The target is an acetyltransferase from Acinetobacter.

Target sequence: MAYFSLSFKEVTLNPEKVSRTLIRKLDGFSKHATTVKAFLIGQIGKNSLVADNPLCLQDILKEAYNAIAQAQALVGGRIVILECEDTPKLIELYERHGYKILEIAEESSLKTMYTSIIE

Starting minibinder: MRRWRRFRRADSSYGLNLRRDPSGEPHIFFPLLAPGEPFDEALADRIADAALAGEPPLPDFVDLN

The predicted pose of the binder on its target:
């Protein structure tokens, strides 16, 4: 067994570290936007007591994207974010799955990472 | 079977975010099963209850975040 959780979040961008080109892509209209709205994958986990659990992060993310696509069809949305521990292993893991660091204004022990759901 | 309905019946509210931050934003939990794996409703309920309490993931689960 594995699980994920979904919610919706508005994040404040760090204007010193996020380019105006990226801001426009994330907002969809303005390169001067200060906040963006995103679908948040809040928690991700799998049963570690099962020897050789065949579920992987890609399986979990695929199901999350399926659920997000249904929500997006009703209410819109441009990006998906997650918040992971600031370790090279986890950052590299999510980078292999198409995520990039999103520099936010809020100070946190967690790293915010994003991917676009709009082509 | 629709996983969303099972979670709605097992958890009648979006109170899954009781210990995240003062904003109290709700979170919806989705279970996934391996091929041929039976649905363990008691385990899914324990995961949801732990999340509502703001406790760490169960010792039989690894947080990938």
């Amino acid at each position: 067994m594995a699980y994920f959780s979904l919610s919706f979040k508005e994040v404040t961008l760090n204007p010193e570290k996020v380019s105006r080109t990226l801001i426009r892509k994330l907002d969809g209209f303005s390169k001067h936007a200060t906040t963006v709205k995103a679908f948040l994958i809040g928690q991700i986990g799998k049963n570690s007591l099962v020897a050789d659990n065949p579920l992987c992060l890609q399986d979990i993310l695929k199901e999350a994207y399926n659920a997000i696509a249904q929500a997006q069809a009703l209410v819109g949305g441009r990006i998906v974010i997650l918040e992971c521990e600031d370790t090279p292993k986890l950052i590299e893991l999510y980078e292999r799955h198409g995520y990039k660091i999103l520099e936010i204004a809020e100070e946190s022990s967690l790293k915010t990472m994003y991917t676009s759901i709009i082509e | 079977m629709r996983r969303w309905r099972r979670f709605r019946r097992a958890d009648s509210s979006y109170g899954l975010n009781l210990r995240r931050d003062p904003s109290g934003e709700p979170h919806i939990f989705f279970p996934l099963l391996a091929p041929g794996e039976p649905f363990d409703e008691a385990l899914a309920d324990r995961i949801a209850d732990a999340a509502l309490a703001g406790e760490p993931p169960l010792p039989d689960f690894v947080d990938l975040n």

All structures and binding effects described here are computed, not measured.

Benchmarked against the starting design, which is the first parent, the Pro26Glu and Asp40Lys candidate ranks about equally for predicted binding. Binder Pro26 only grazes target Leu6 and Ser7, whereas Glu26 hydrogen-bonds to Ser7 through its backbone. Binder loop position 40 loses its faint contact with target Met1. The new bond brings no clear benefit, and the parent stays.

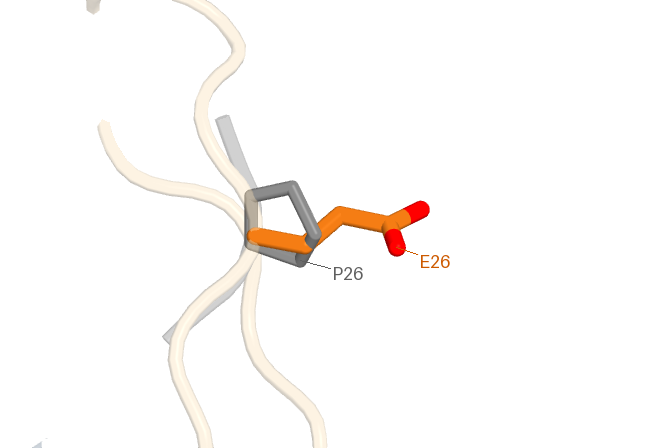
Pro26Glu, with the old side chain gray and the new one orange; target residues, blue in close-ups, are too distant to be drawn here. The close-ups each come from a single predicted structure, whose polar contacts are dashed; the description keeps to bonds found in a majority of the models.

Under Leu33Gln and Phe61Leu, predicted affinity goes down. In the parent, both strand residues lie against target Met1, and binder Phe61 also meets target Tyr3, Lys46 and Asn47. Reduced hydrophobic cover around Met1 may be the cause, but the candidate cannot be placed reliably on the target, so its contacts are unknown. Neither substitution is kept.

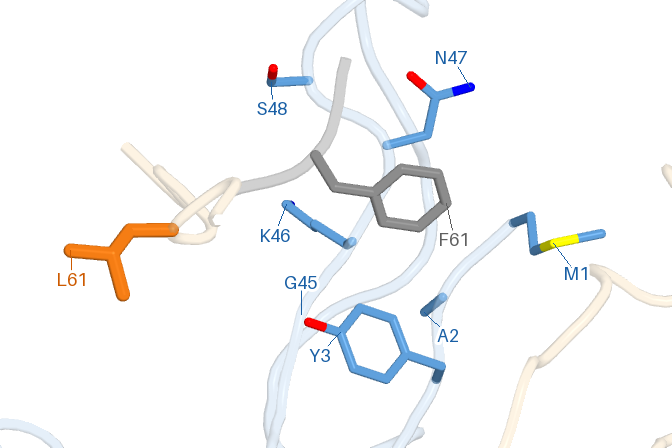
Phe61Leu, overlaid on the parent's pose, with target Met1, Tyr3, Lys46 and Asn47.

Applied to this binder, His27Tyr and Glu37Asn are predicted to be detrimental. Binder His27 sits in a strand, just within reach of target Leu6 and Ser7. Binder Glu37, in a loop, rests against target Met1 and hydrogen-bonds to its backbone. The shorter asparagine might miss that bond, though the modelled complex is too uncertain to tell. The parent is retained.

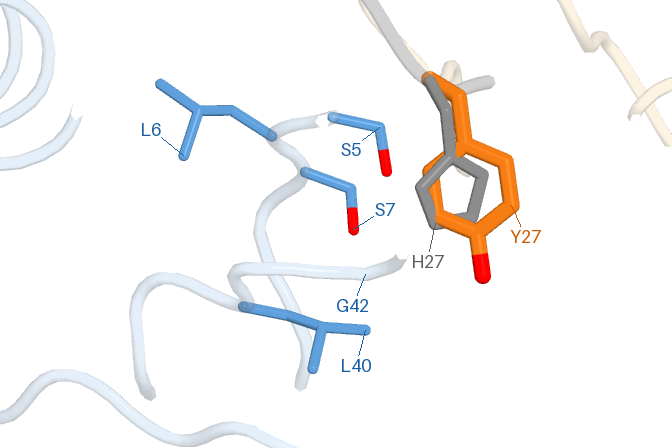
His27Tyr beside target Ser5, Leu6 and Ser7.

Compared with the parent, the Leu43Phe and Pro59Ser candidate ranks lower for predicted binding. Leu43 reaches from the binder's helix to target Met1, while binder loop residue Pro59 brushes target Ser48. A bulky ring could crowd the site and serine could loosen the loop, but no dependable pose emerges to support either idea. Both are dropped.

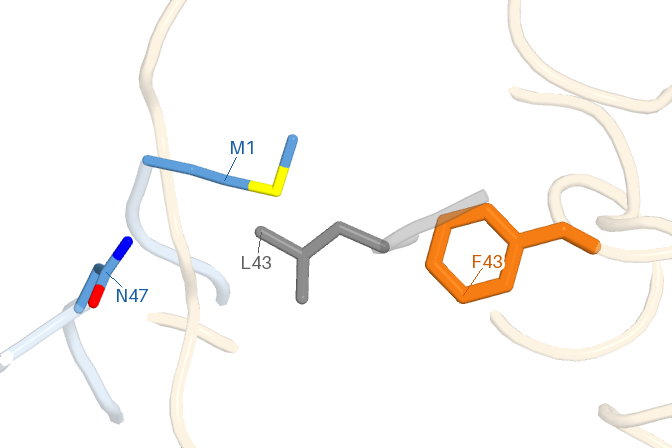
Leu43Phe, overlaid on the parent's pose, with target Met1 and Asn47.

With Ile28Val and Asp63Leu, computed affinity goes up. Binder position 28 keeps its backbone pairing with target Leu6. On another binder strand, Asp63 hardly reaches target Ile44 and Gly45, whereas Leu63 settles against target Gln43, plausibly because leucine is easier to bury than a charged group. The binder's terminal Asn65 also gains a hydrogen bond to the backbone of target Glu83 and packing against Cys84 and Tyr94. This candidate becomes the parent.

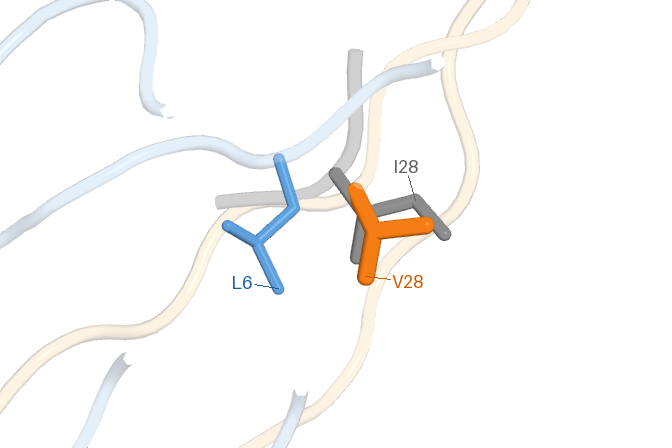
Ile28Val beside target Leu6.

In this new parent, Ala34Thr and Leu63Met are predicted to harm binding. Binder Thr34 keeps alanine's contact with target Pro54 and adds Leu55, while binder Met63 extends from target Gln43 to Gly45. Packing grows elsewhere too, although binder Leu43 loses target Met1. The contacts do not readily explain the decline, and the pair is discarded.

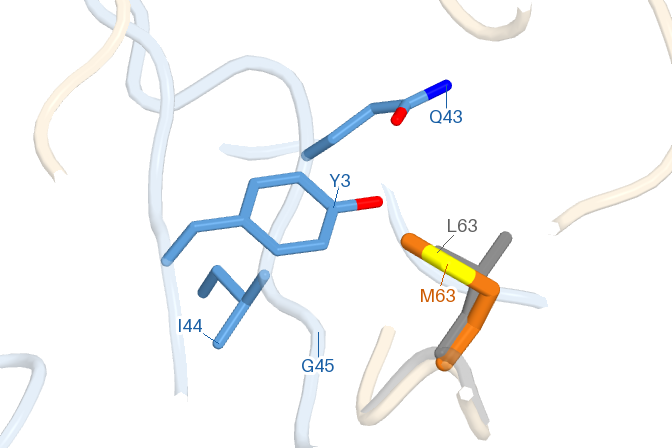
Leu63Met with target Tyr3, Gln43, Ile44 and Gly45.

Set against the parent, the Leu32Tyr candidate ranks lower for modelled binding. Binder Leu32 pairs its backbone with target Ala2 and tucks between the target's strand (Ala2, Phe4) and helix (Ile60, Glu63). Tyrosine keeps the backbone bond and helix contacts but trades packing against Ala2 and Phe4 for target Leu55. Its longer, polar-tipped side chain apparently fits this largely hydrophobic site less well. Leucine stays.

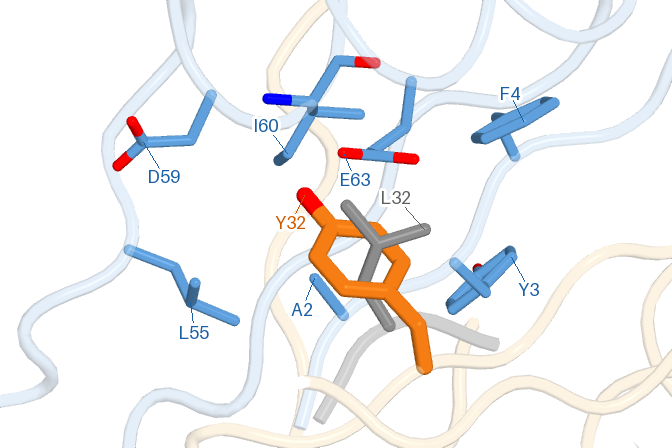
Leu32Tyr among target Ala2, Phe4, Leu55, Ile60 and Glu63.

Under Pro31Ile, predicted affinity rises sharply. Binder Pro31 only skims target Ala2 and Tyr3, whereas Ile31 presses against target Met1. Binder Phe29 and Leu64 also pick up target Tyr3 and Leu57, respectively. Proline lacks a backbone NH and tends to distort strands, while β-branched isoleucine favors them, so the gain probably reflects a more regular pairing strand as well as added packing. The substitution is carried forward.

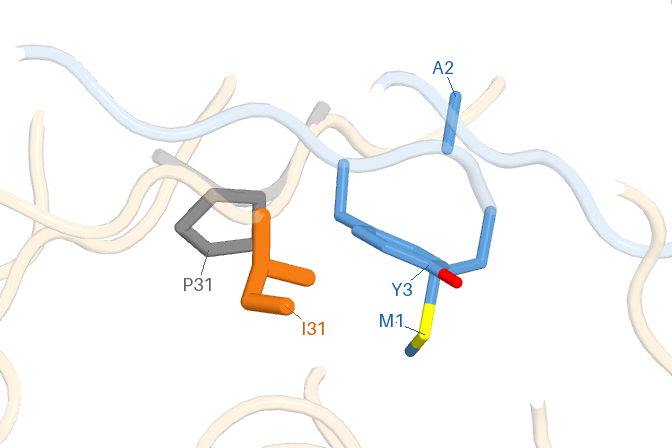
Pro31Ile with target Met1, Ala2 and Tyr3.

Applied together, Phe30Leu and Ala51Glu are predicted to benefit binding. Binder Leu30 keeps the backbone bond and packing with target Phe4 but gives up target Leu6 and Ala67. In the binder's helix, Ala51 scarcely meets target Gln43. Glu51 lies against it and hydrogen-bonds to its backbone and to target Ser5. A long polar side chain seems suited to this polar patch, although the two effects are not separated here. Both enter the parent.

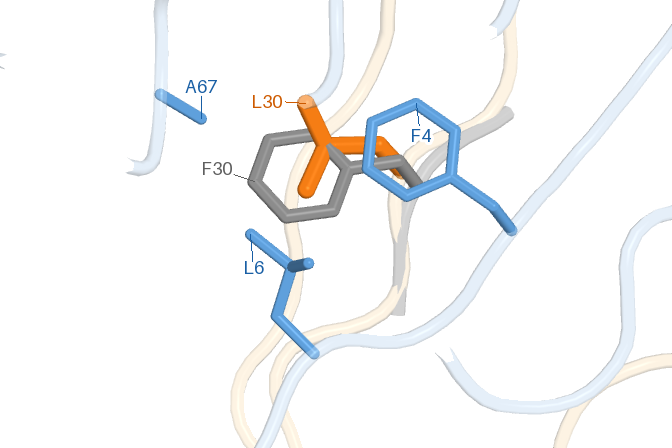
Phe30Leu with target Phe4, Leu6 and Ala67.

Benchmarked against the parent, the Phe61Trp candidate ranks lower for predicted binding. Tryptophan retains phenylalanine's contacts with target Met1, Tyr3, Lys46 and Asn47 and adds Ala2 and Gly45, but binder Val62 comes away from target Ser48. The larger ring may nudge its own strand out of position. Phenylalanine is kept.

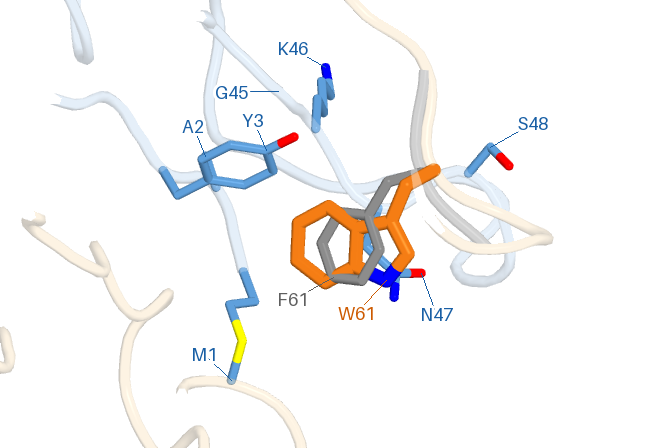
Phe61Trp among target Met1, Ala2, Tyr3 and Gly45 through Ser48.

Under Val28Ile and Leu30Phe, which restore the starting residues, computed affinity holds about steady. Backbone pairing with target Leu6 and Phe4 persists, and binder Phe30 regains packing against target Leu6 and Ala67. This suggests that the earlier gains owe more to Asp63Leu and Ala51Glu than to their partners, unless the two reversions cancel each other. The parent is unchanged.

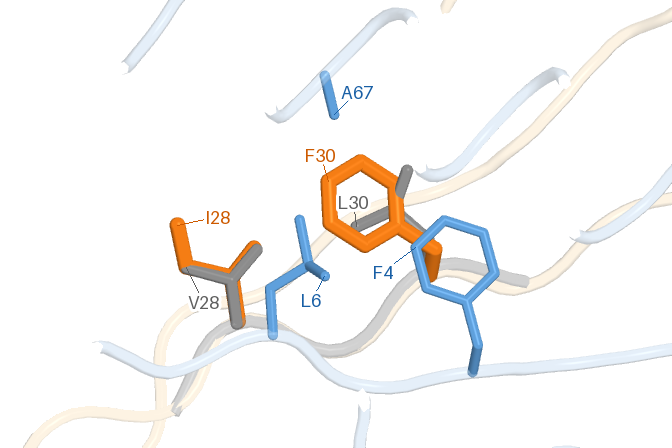
Leu30Phe and Val28Ile with target Phe4, Leu6 and Ala67.

Applied to this binder, Asp60Asn and Phe61Leu are predicted to be roughly neutral. Binder Asn60 preserves the loop's backbone bonds to target Ser48 and its contact with Leu49. Binder Leu61 holds target Tyr3 and Asn47 but releases Met1 and Lys46. New contacts may compensate, as binder Ile47 reaches target Met1 and binder Tyr14 hydrogen-bonds to target Glu63. Leucine is thus tolerated here, which casts suspicion on Leu33Gln in the earlier pairing, though that parent differs. Neither substitution is adopted.

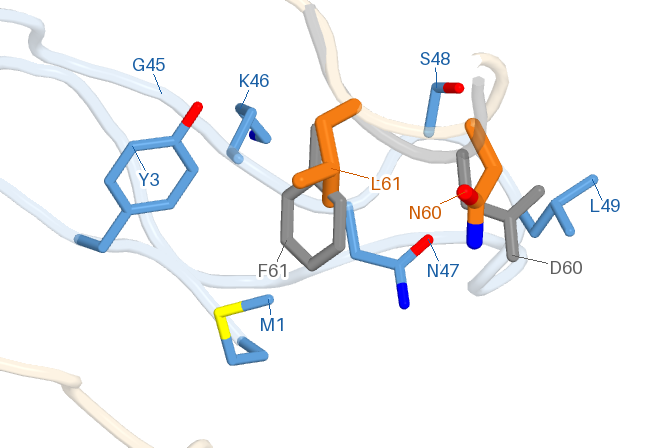
Phe61Leu and Asp60Asn with target Met1, Tyr3 and Gly45 through Leu49.

Relative to the parent, the Leu32Asn and Glu51Asn candidate ranks far lower for predicted binding. Binder Asn32 keeps the backbone bond to target Ala2 but loses all of leucine's packing, including that against target Phe4, Ile60 and Glu63. Binder Asn51 hydrogen-bonds to target Gln43 but no longer reaches Ser5. Nearby, binder Ala34 loses target Pro54, and binder Glu37 loses its bond to target Met1. Vacating the hydrophobic site is probably costly, though both substitutions may contribute. The parent stands.

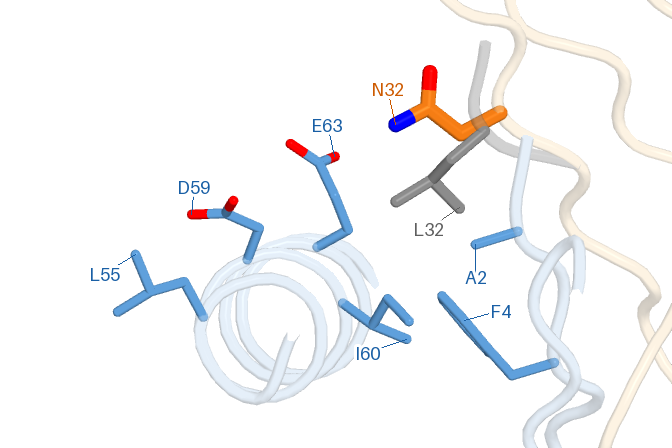
Leu32Asn among target Ala2, Phe4, Ile60 and Glu63.

With Tyr14Met and Asp60Glu, modelled affinity goes up. Binder Tyr14 has no consistent target contact in the parent, whereas Met14 reaches from its strand to Glu63 on the target's helix, perhaps because a flexible side chain can lie along the glutamate's nonpolar stem. Binder Glu60 engages target Ser48 and Leu49 just as aspartate does, and binder Glu51 loses its bond to the backbone of target Gln43. The contacts point toward methionine without isolating it, and both substitutions are kept.

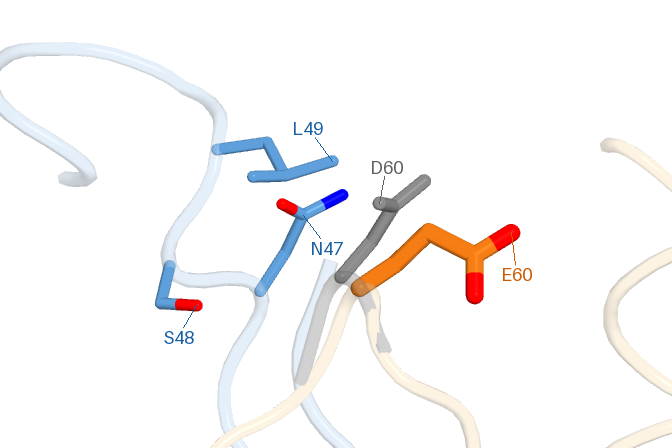
Asp60Glu beside target Asn47, Ser48 and Leu49.

In this parent, Ala34Ser and Ile47Leu are expected to be about neutral for binding. Binder loop position 34 still touches target Pro54, and binder helix position 47 still covers target Tyr3, as is reasonable for such conservative changes. Binder Glu51 recovers its bond to the backbone of target Gln43 without evident benefit. The parent stays.

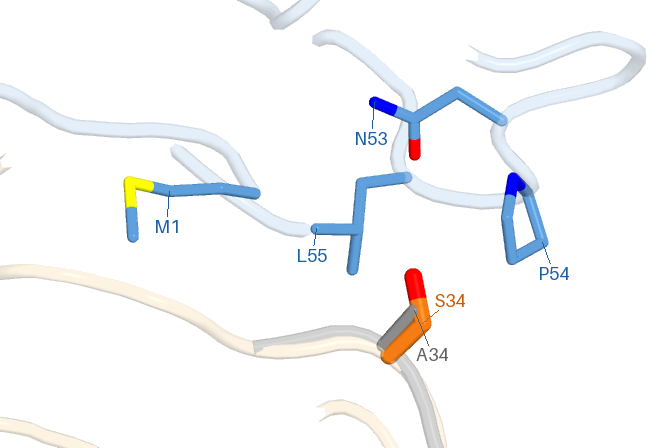
Ala34Ser with target Met1, Asn53, Pro54 and Leu55.

Compared with the parent, the Asn65His candidate ranks lower for predicted binding. The binder's terminal Asn65 hydrogen-bonds to the target backbone at Gly42, Ile44, Glu83 and Glu85. Histidine keeps the packing against target Ile44, Cys84 and Tyr94 and adds Gln43, but the bonds to Gly42 and Glu85 disappear, and binder Leu64 loses target Lys46. A compact amide seems to match these backbone groups better than a ring does. Asparagine is retained.

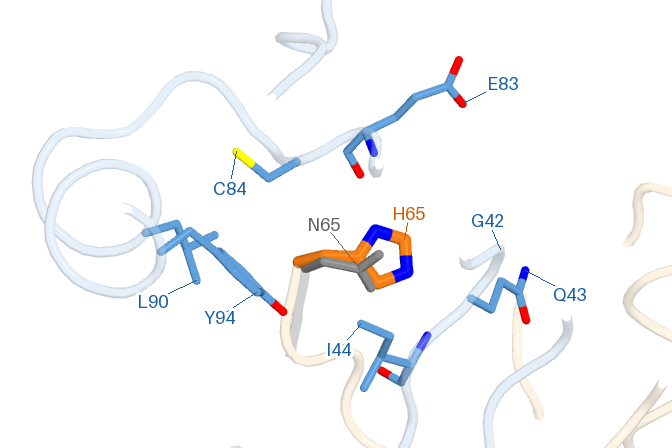
Asn65His among target Gly42, Gln43, Ile44, Glu83, Cys84 and Tyr94.

The best design carries Tyr14Met, Ile28Val, Phe30Leu, Pro31Ile, Ala51Glu, Asp60Glu and Asp63Leu. It ranks far above the start for predicted binding, and its interface is modelled with confidence.

Final sequence: MRRWRRFRRADSSMGLNLRRDPSGEPHVFLILLAPGEPFDEALADRIADAELAGEPPLPEFVLLN

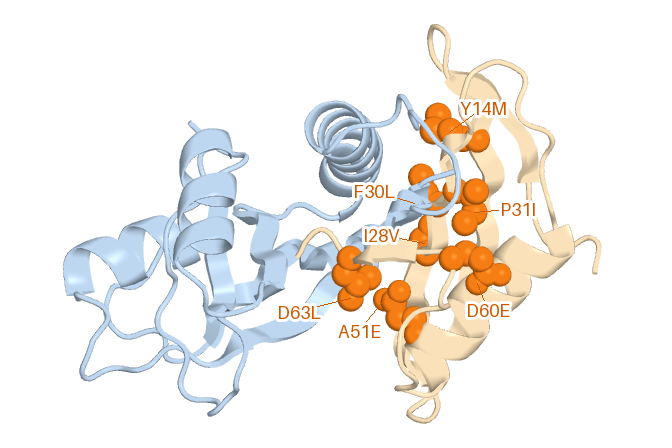
The final complex, with the target pale blue, the binder pale orange and side chains that differ from the start as orange spheres.

The predictions favor a binder that pairs its backbone with two stretches of the target. Binder positions 28, 30 and 32 bond to target Leu6, Phe4 and Ala2, and binder positions 60, 62 and 64 bond to target Ser48, Lys46 and Ile44. The clearest side-chain preferences on the binder are strand-forming isoleucine at 31, leucine at 32 against target Phe4 and Ile60, and asparagine at 65 for hydrogen bonding. Position 61 suits phenylalanine and can tolerate leucine, while 28 and 30 appear to accept either hydrophobic residue tried.

Paired substitutions give more tentative support to binder Leu63 and Glu51 near target Gln43, binder Met14 against target Glu63, and keeping binder Leu33, Glu37 and Leu43 around target Met1. The predictions disfavor proline at 31, tyrosine or probably a small polar residue at 32, tryptophan at 61 and histidine at 65. Bulk that adds contacts while disturbing existing ones tends to lower predicted affinity.